# Antibody substitutions against a putative phage-related protein from Erwinia billingiae

Target (residues written without a prefix): MVFNDLERYRTKKIVEQFVELHRPPVSIRSLVDITYAIAGQTVELIEIRPSLGNKYSFAKIVYVRTKDVWMVYRTDSRANWRPYDVARTLEAALRMIGTDARECFFG

Starting Fv (heavy chain H: and light chain L:, each numbered sequentially): VH: EVQLVESGGGVVQPGGSLRLSCVASGFTVSEYAMNWVRQAPGKGLEWVAFVLSDESEKYYAESVRGRFTISRDDSKNTVFLQMDSLRPEDTAIYYCAKNGGKRLIGPRFLALAHWGQGTLVTVSS VL: QSALTQPASVSGSPGQSITISCTGTTSDLGDDDPVSWYQQHPGKAPKAIIFDVSKRPSGISNRFSGSKFGNTASLTISGLQAEDEADYYCAALDSKHRVLFGGGTKVTVL

All structures and binding effects described here are computational predictions, not measurements.

## H:G106->E + L:H97->V

In the starting design, H:G106 of CDR-H3 grazes target F106, and L:H97 of CDR-L3 rests against target L31. Should both substitutions be made, recognition of the target is predicted to deteriorate.

The mutant has no reliable pose, so its contacts are unknown. Glutamate may be hard to accommodate beside an aromatic ring, but either change could be responsible. The starting design remains the running best.

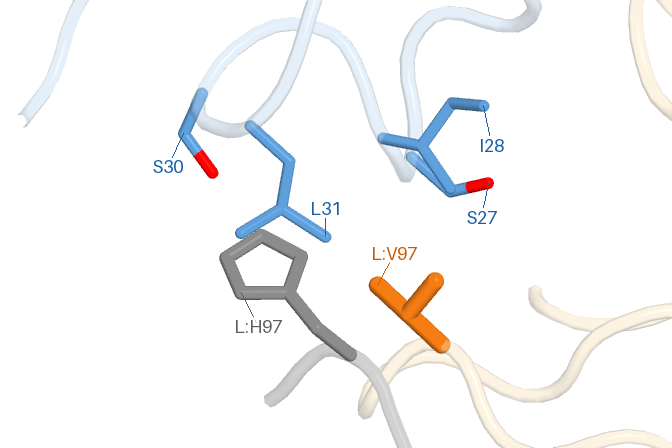
L:H97->V near target I28 and L31, with the old side chain gray, the new one orange and target residues blue. Throughout, dashed lines are the polar contacts of just the one model drawn; the text counts only contacts that most of the models share.

## H:G106->L + L:S95->A

H:G106 here becomes hydrophobic, while L:S95, a CDR-L3 residue just brushing target S27, loses its hydroxyl. This mutant is expected to come out behind the running best.

Again the complex cannot be placed with confidence. Both a charged and a nonpolar replacement for H:G106 accompany a loss, suggesting that the loop needs glycine's small size or flexibility, although neither is tested alone.

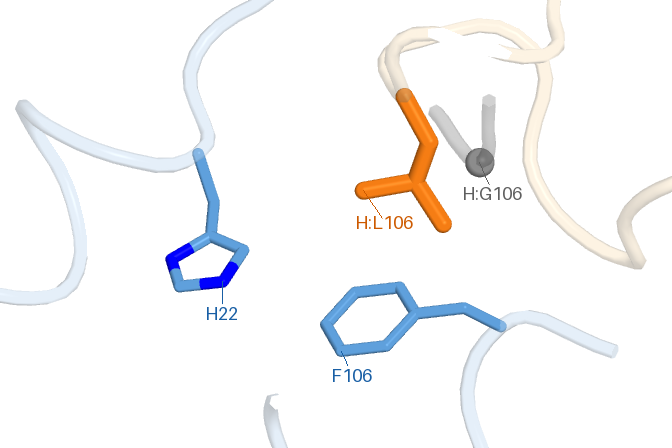
H:G106->L beside target H22 and F106.

## H:R103->Y + H:I105->L

In CDR-H3, H:R103 forms a salt bridge with target E47, lies against F58, F105 and F106, and makes a backbone hydrogen bond with F106. H:I105 touches target V32, I34, E47, F58 and F106, and its backbone hydrogen-bonds to E47. With both replaced, modelled binding drops.

No dependable pose emerges. Tyrosine cannot supply arginine's charge, and leucine branches differently from isoleucine; either could disturb this closely fitted loop.

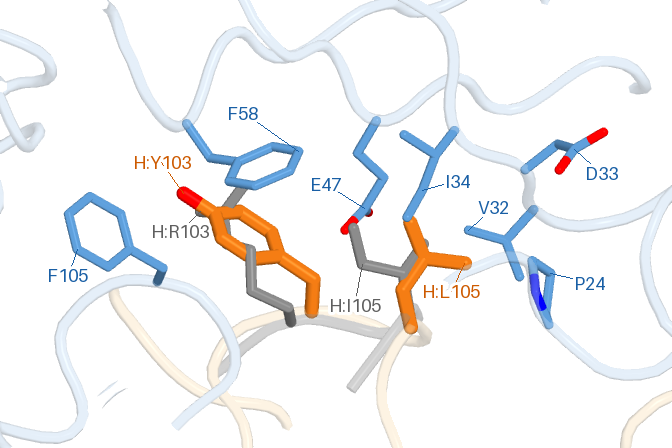
H:R103->Y + H:I105->L among target V32, I34, E47, F58 and F105.

## H:S53->L + L:H97->L

H:S53 in CDR-H2 has no persistent target contact, while L:H97 leans on target L31. Swapped into the running best, the two leucines greatly boost predicted binding.

L:L97 reaches both I28 and L31, an aliphatic patch that plausibly suits leucine better than a polar imidazole. H:L53 still makes no lasting contact, though an indirect contribution is possible. Elsewhere, H:E57 gains packing against target Y56 and H:K102 against G107, while H:L104 leaves L31, H:I105 leaves V32, and L:D33 loses its hydrogen bond to S27. Both substitutions are carried forward, and the credit cannot be divided between them.

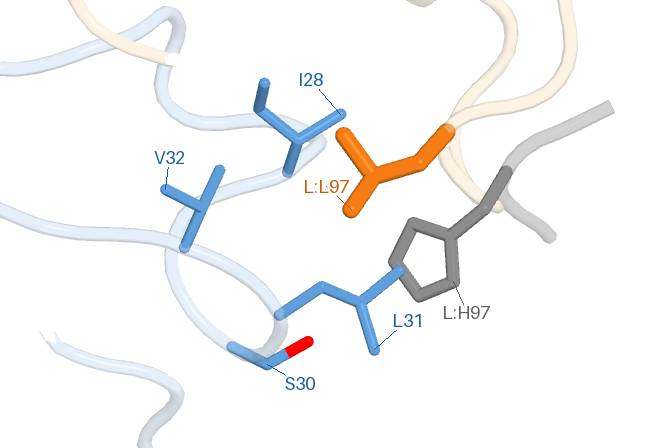
L:H97->L beside target I28, L31 and V32.

## H:R103->L + H:L104->Y

H:R103 still pairs with target E47 and lies against F58 and F106. Its neighbor H:L104 touches V32 and hydrogen-bonds to E47 through its backbone. The prediction for this pair is much worse binding.

The pose is too uncertain to yield contacts. Leucine cannot form the salt bridge, and the larger tyrosine may crowd the loop. The running best stands.

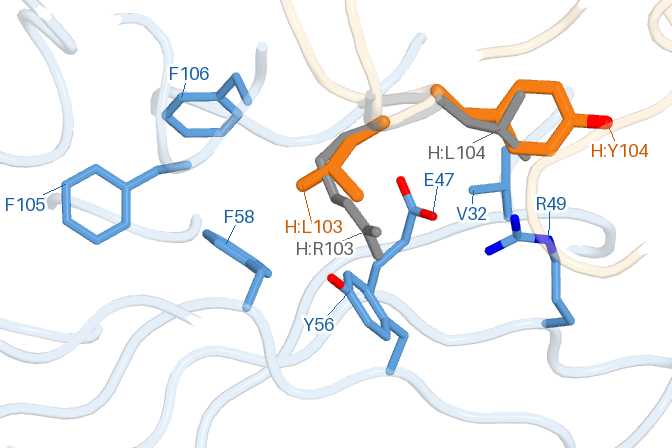
H:R103->L + H:L104->Y near target V32, E47, R49, F58 and F106.

## H:L112->F + L:V99->I

Neither H:L112 in CDR-H3 nor L:V99 in CDR-L3 is in regular contact with the target. Should both be enlarged, recognition is expected to improve.

The new side chains also make no steady contact, so the interface does not explain the gain. Better packing within the antibody might support the loops. This mutant becomes the running best.

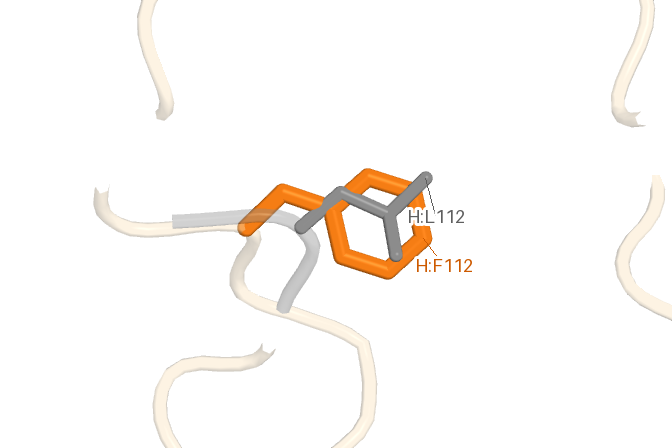
H:L112->F, with no target residue close enough to be drawn.

## H:R103->G + L:D33->S

These substitutions remove the H:R103 side chain that spans target E47, F58 and F106, and shorten L:D33, which sits against target P25 from CDR-L1. The mutant is predicted to fall far behind the running best.

H:G103 only skims E47 and F106, without the salt bridge or backbone hydrogen bond, and L:S33 scarcely reaches P25. H:I105 also loses its E47 hydrogen bond and F58 contact, although it gains V32, and L:S95 settles against S27. The arginine may therefore help position its neighbors as well as gripping the target.

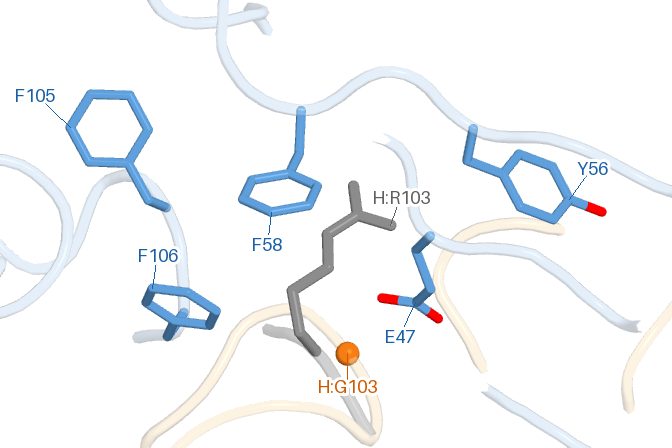
H:R103->G opposite target E47, F58, F105 and F106.

## L:D33->S + L:K96->N

The same serine substitution at the P25 contact is now paired with a change to L:K96, a CDR-L3 residue that brushes target L31. Modelled binding holds about steady.

L:S33 and L:N96 touch P25 and L31 only faintly. Unless their effects cancel, neither original charge matters much, which points to H:R103->G as the main cause of the preceding loss. The running best is unchanged.

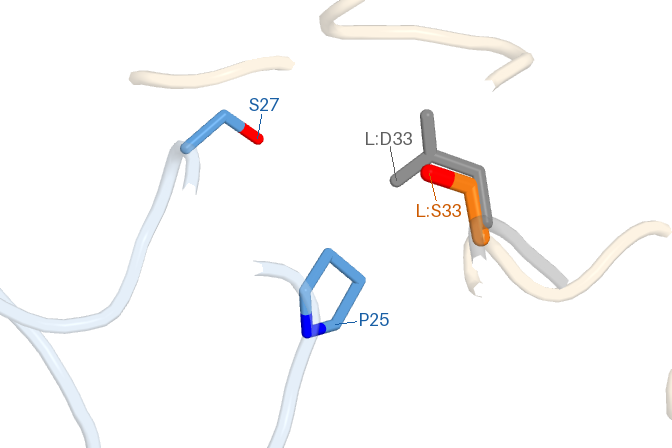
L:D33->S beside target P25 and S27.

## H:R108->Y + L:L97->F

H:R108 in CDR-H3 rests on the target's terminal G107 and hydrogen-bonds to its backbone, while L:L97 covers I28 and L31. Introducing the two aromatic residues impairs predicted binding.

H:Y108 lies against F106 and G107 but lacks the hydrogen bond. L:F97 keeps I28 and L31 and adds V32. Meanwhile H:E57 trades packing on target Y56 for L52, and H:L104 meets R49. Broader contact does not guarantee a better fit: the lost polar bond, the bulkier ring at L:97, or both may outweigh it. Neither change is kept.

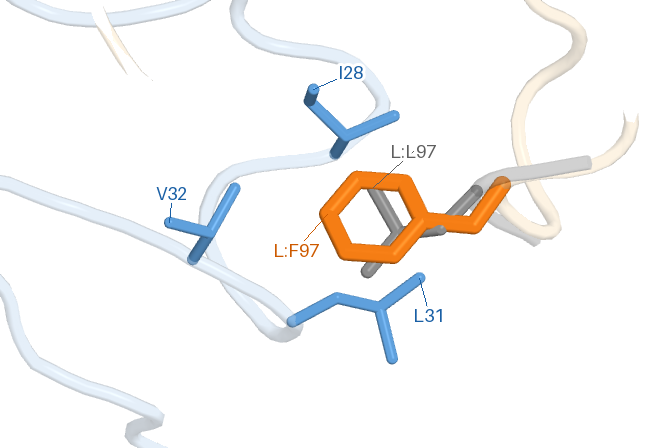
L:L97->F against target I28, L31 and V32.

## H:L52->A + L:D33->S

H:L52 in CDR-H2 lightly touches target R49, and L:D33 rests on P25. The computed verdict on trimming both is, in a word, worse.

H:A52 has no lasting target contact, L:S33 grazes P25, and H:E57 loses both its hydrogen bond and its packing with Y56. Since L:D33->S is tolerated alongside L:K96->N, the alanine is the likelier cause. H:L52 may hold H:E57 in place.

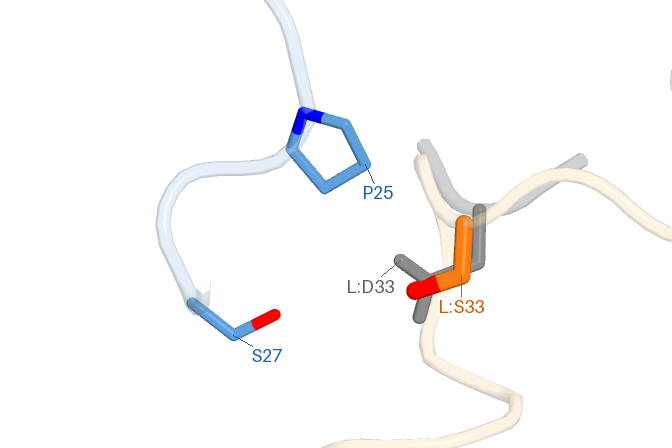
L:D33->S near target P25 and S27.

## H:R103->P + H:R108->P

H:R103 bonds to target E47 and the F106 backbone, and H:R108 to the G107 backbone. Should both become proline, recognition is predicted to deteriorate sharply.

The model finds no trustworthy pose. Proline removes the positive charge, lacks a backbone NH and restricts loop shape, so several causes are plausible.

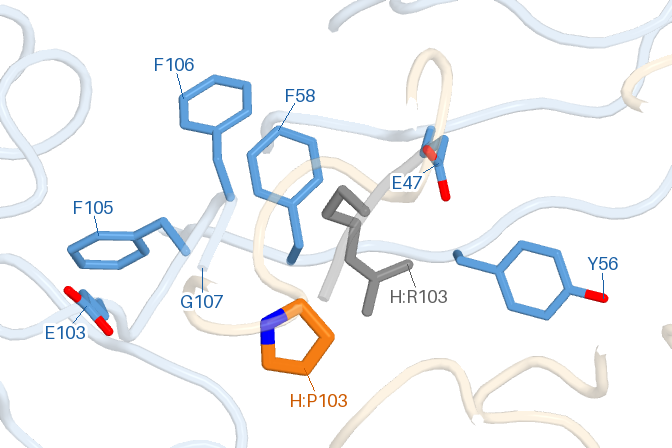
H:R103->P near target E47, F58 and F106, with the mutant overlaid on the earlier design's pose.

## H:P107->G + L:L93->Y

In the running best, H:P107 of CDR-H3 makes only glancing contact with target F106, as does L:L93 of CDR-L3 with I28. This mutant is expected to come out far behind.

Neither new residue keeps a steady contact. Losing such light touches hardly explains so large an effect; glycine may loosen CDR-H3, or tyrosine may fit poorly among the loops.

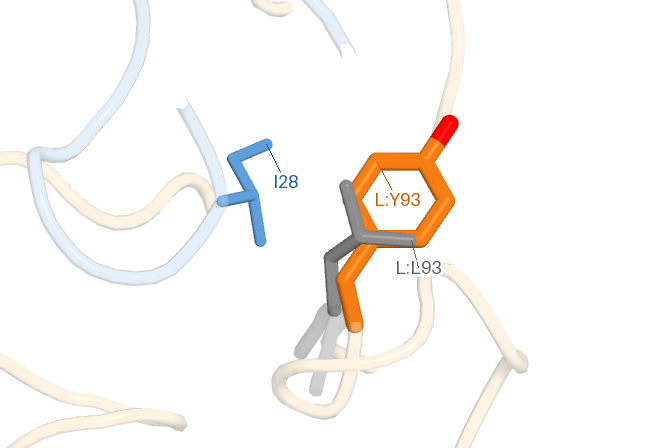
L:L93->Y near target I28.

## H:G100->P + L:D33->F

H:G100 in CDR-H3 skims target E103 and G107, while L:D33 lies against P25. With both substitutions, modelled binding drops steeply.

H:P100 still brushes G107, and L:F33 maintains the P25 contact, so the contacts offer little explanation. Proline may forbid a backbone shape that glycine allows, or phenylalanine may be too large for a site that tolerates aspartate and serine.

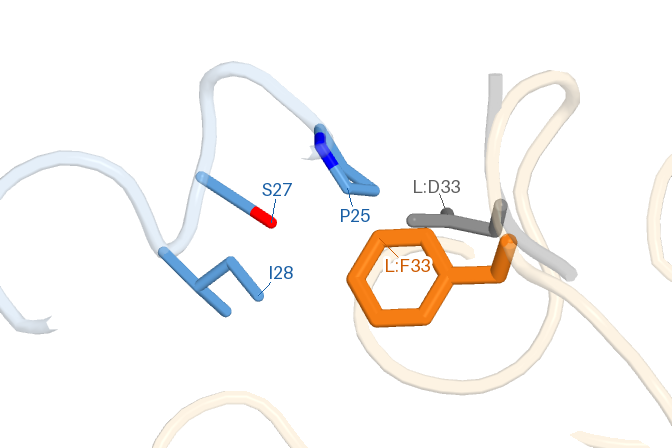
L:D33->F beside target P25, S27 and I28.

## H:A33->I + H:R103->G

H:A33 in CDR-H1 has no regular target contact, whereas H:R103 engages E47, F58 and F106. Swapped into the running best, this pair severely impairs predicted binding.

H:I33 gains no steady contact, and H:G103 just grazes E47 and F106. As in the earlier H:R103->G mutant, H:I105 loses F58 and its E47 hydrogen bond. It now touches V32 and D33, and H:K102 reaches C104. The same losses with a different partner substitution suggest that arginine organizes the loop.

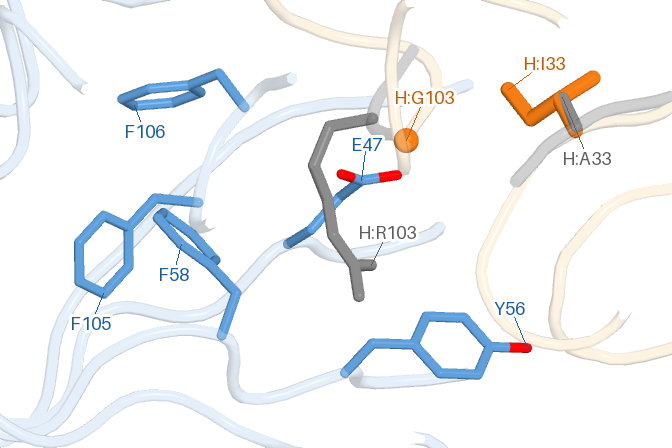
H:A33->I + H:R103->G, shown with target E47, F58, F105 and F106.

## H:R103->Q + H:I105->L

Beside the salt-bridging H:R103, H:I105 contacts target P24, I34, E47, F58 and F106 and hydrogen-bonds to E47 through its backbone. The predicted result of these seemingly conservative changes is much worse binding.

H:Q103 still lies against E47 and F58, but has no salt bridge, and its backbone bond moves from F106 to F105. H:L105 touches only P24 and V32, and H:K102 loses its backbone bond with F106. New contacts form, H:E31 with target D76 and both H:Y32 and H:K98 with E103, but evidently do not compensate. The loop appears to shift when charge and branching change together.

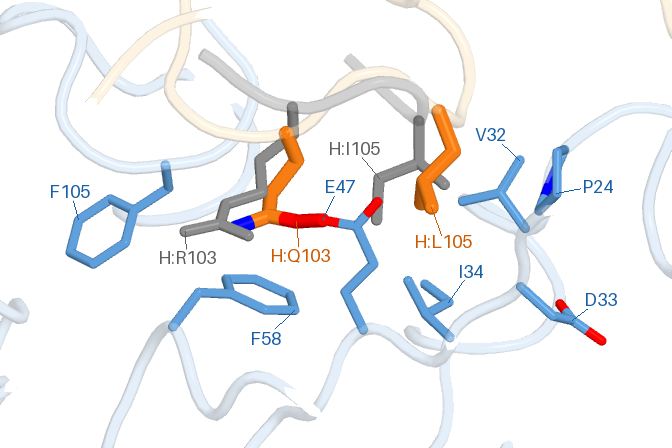
H:R103->Q + H:I105->L among target P24, V32, E47, F58 and F105.

## The resulting design

The overall best carries H:S53->L + H:L112->F + L:H97->L + L:V99->I. It is predicted to bind far better than the starting design, with moderate confidence in the modelled interface.

Final Fv: VH: EVQLVESGGGVVQPGGSLRLSCVASGFTVSEYAMNWVRQAPGKGLEWVAFVLLDESEKYYAESVRGRFTISRDDSKNTVFLQMDSLRPEDTAIYYCAKNGGKRLIGPRFLAFAHWGQGTLVTVSS VL: QSALTQPASVSGSPGQSITISCTGTTSDLGDDDPVSWYQQHPGKAPKAIIFDVSKRPSGISNRFSGSKFGNTASLTISGLQAEDEADYYCAALDSKLRILFGGGTKVTVL

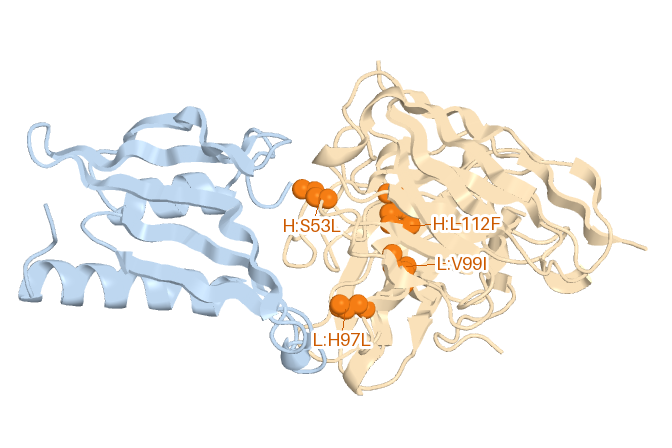
The final complex, with the target pale blue, the antibody pale orange and side chains that differ from the start as orange spheres.

## What this target wants from a binder

The predictions favor an interface centered on CDR-H3. H:103 calls for arginine, whose charge meets target E47 while its long side chain lies against F58 and F106. Isoleucine at H:105 fits the surface formed by P24, I34, F58 and F106. The backbones of H:L104 and H:I105 bond to E47, while H:K102 and H:R108 hold the target's terminal F106 and G107.

Around this core, the predictions favor leucine at L:97 against I28 and L31, and H:D54 and H:E57 facing Y56, with the glutamate also pairing with R49 and probably supported by H:L52. Larger hydrophobic residues at H:53, H:112 and L:99 accompany gains without steady target contact. The P25 edge is less demanding, accepting aspartate or serine at L:33.

The modelled results argue against replacing H:R103, changing the branching at H:105, disturbing H:G100, H:G106 or H:P107, and adding aromatic bulk at the interface merely to touch more of the target. Because every mutant combines substitutions, these preferences are inferences, firmest for H:R103.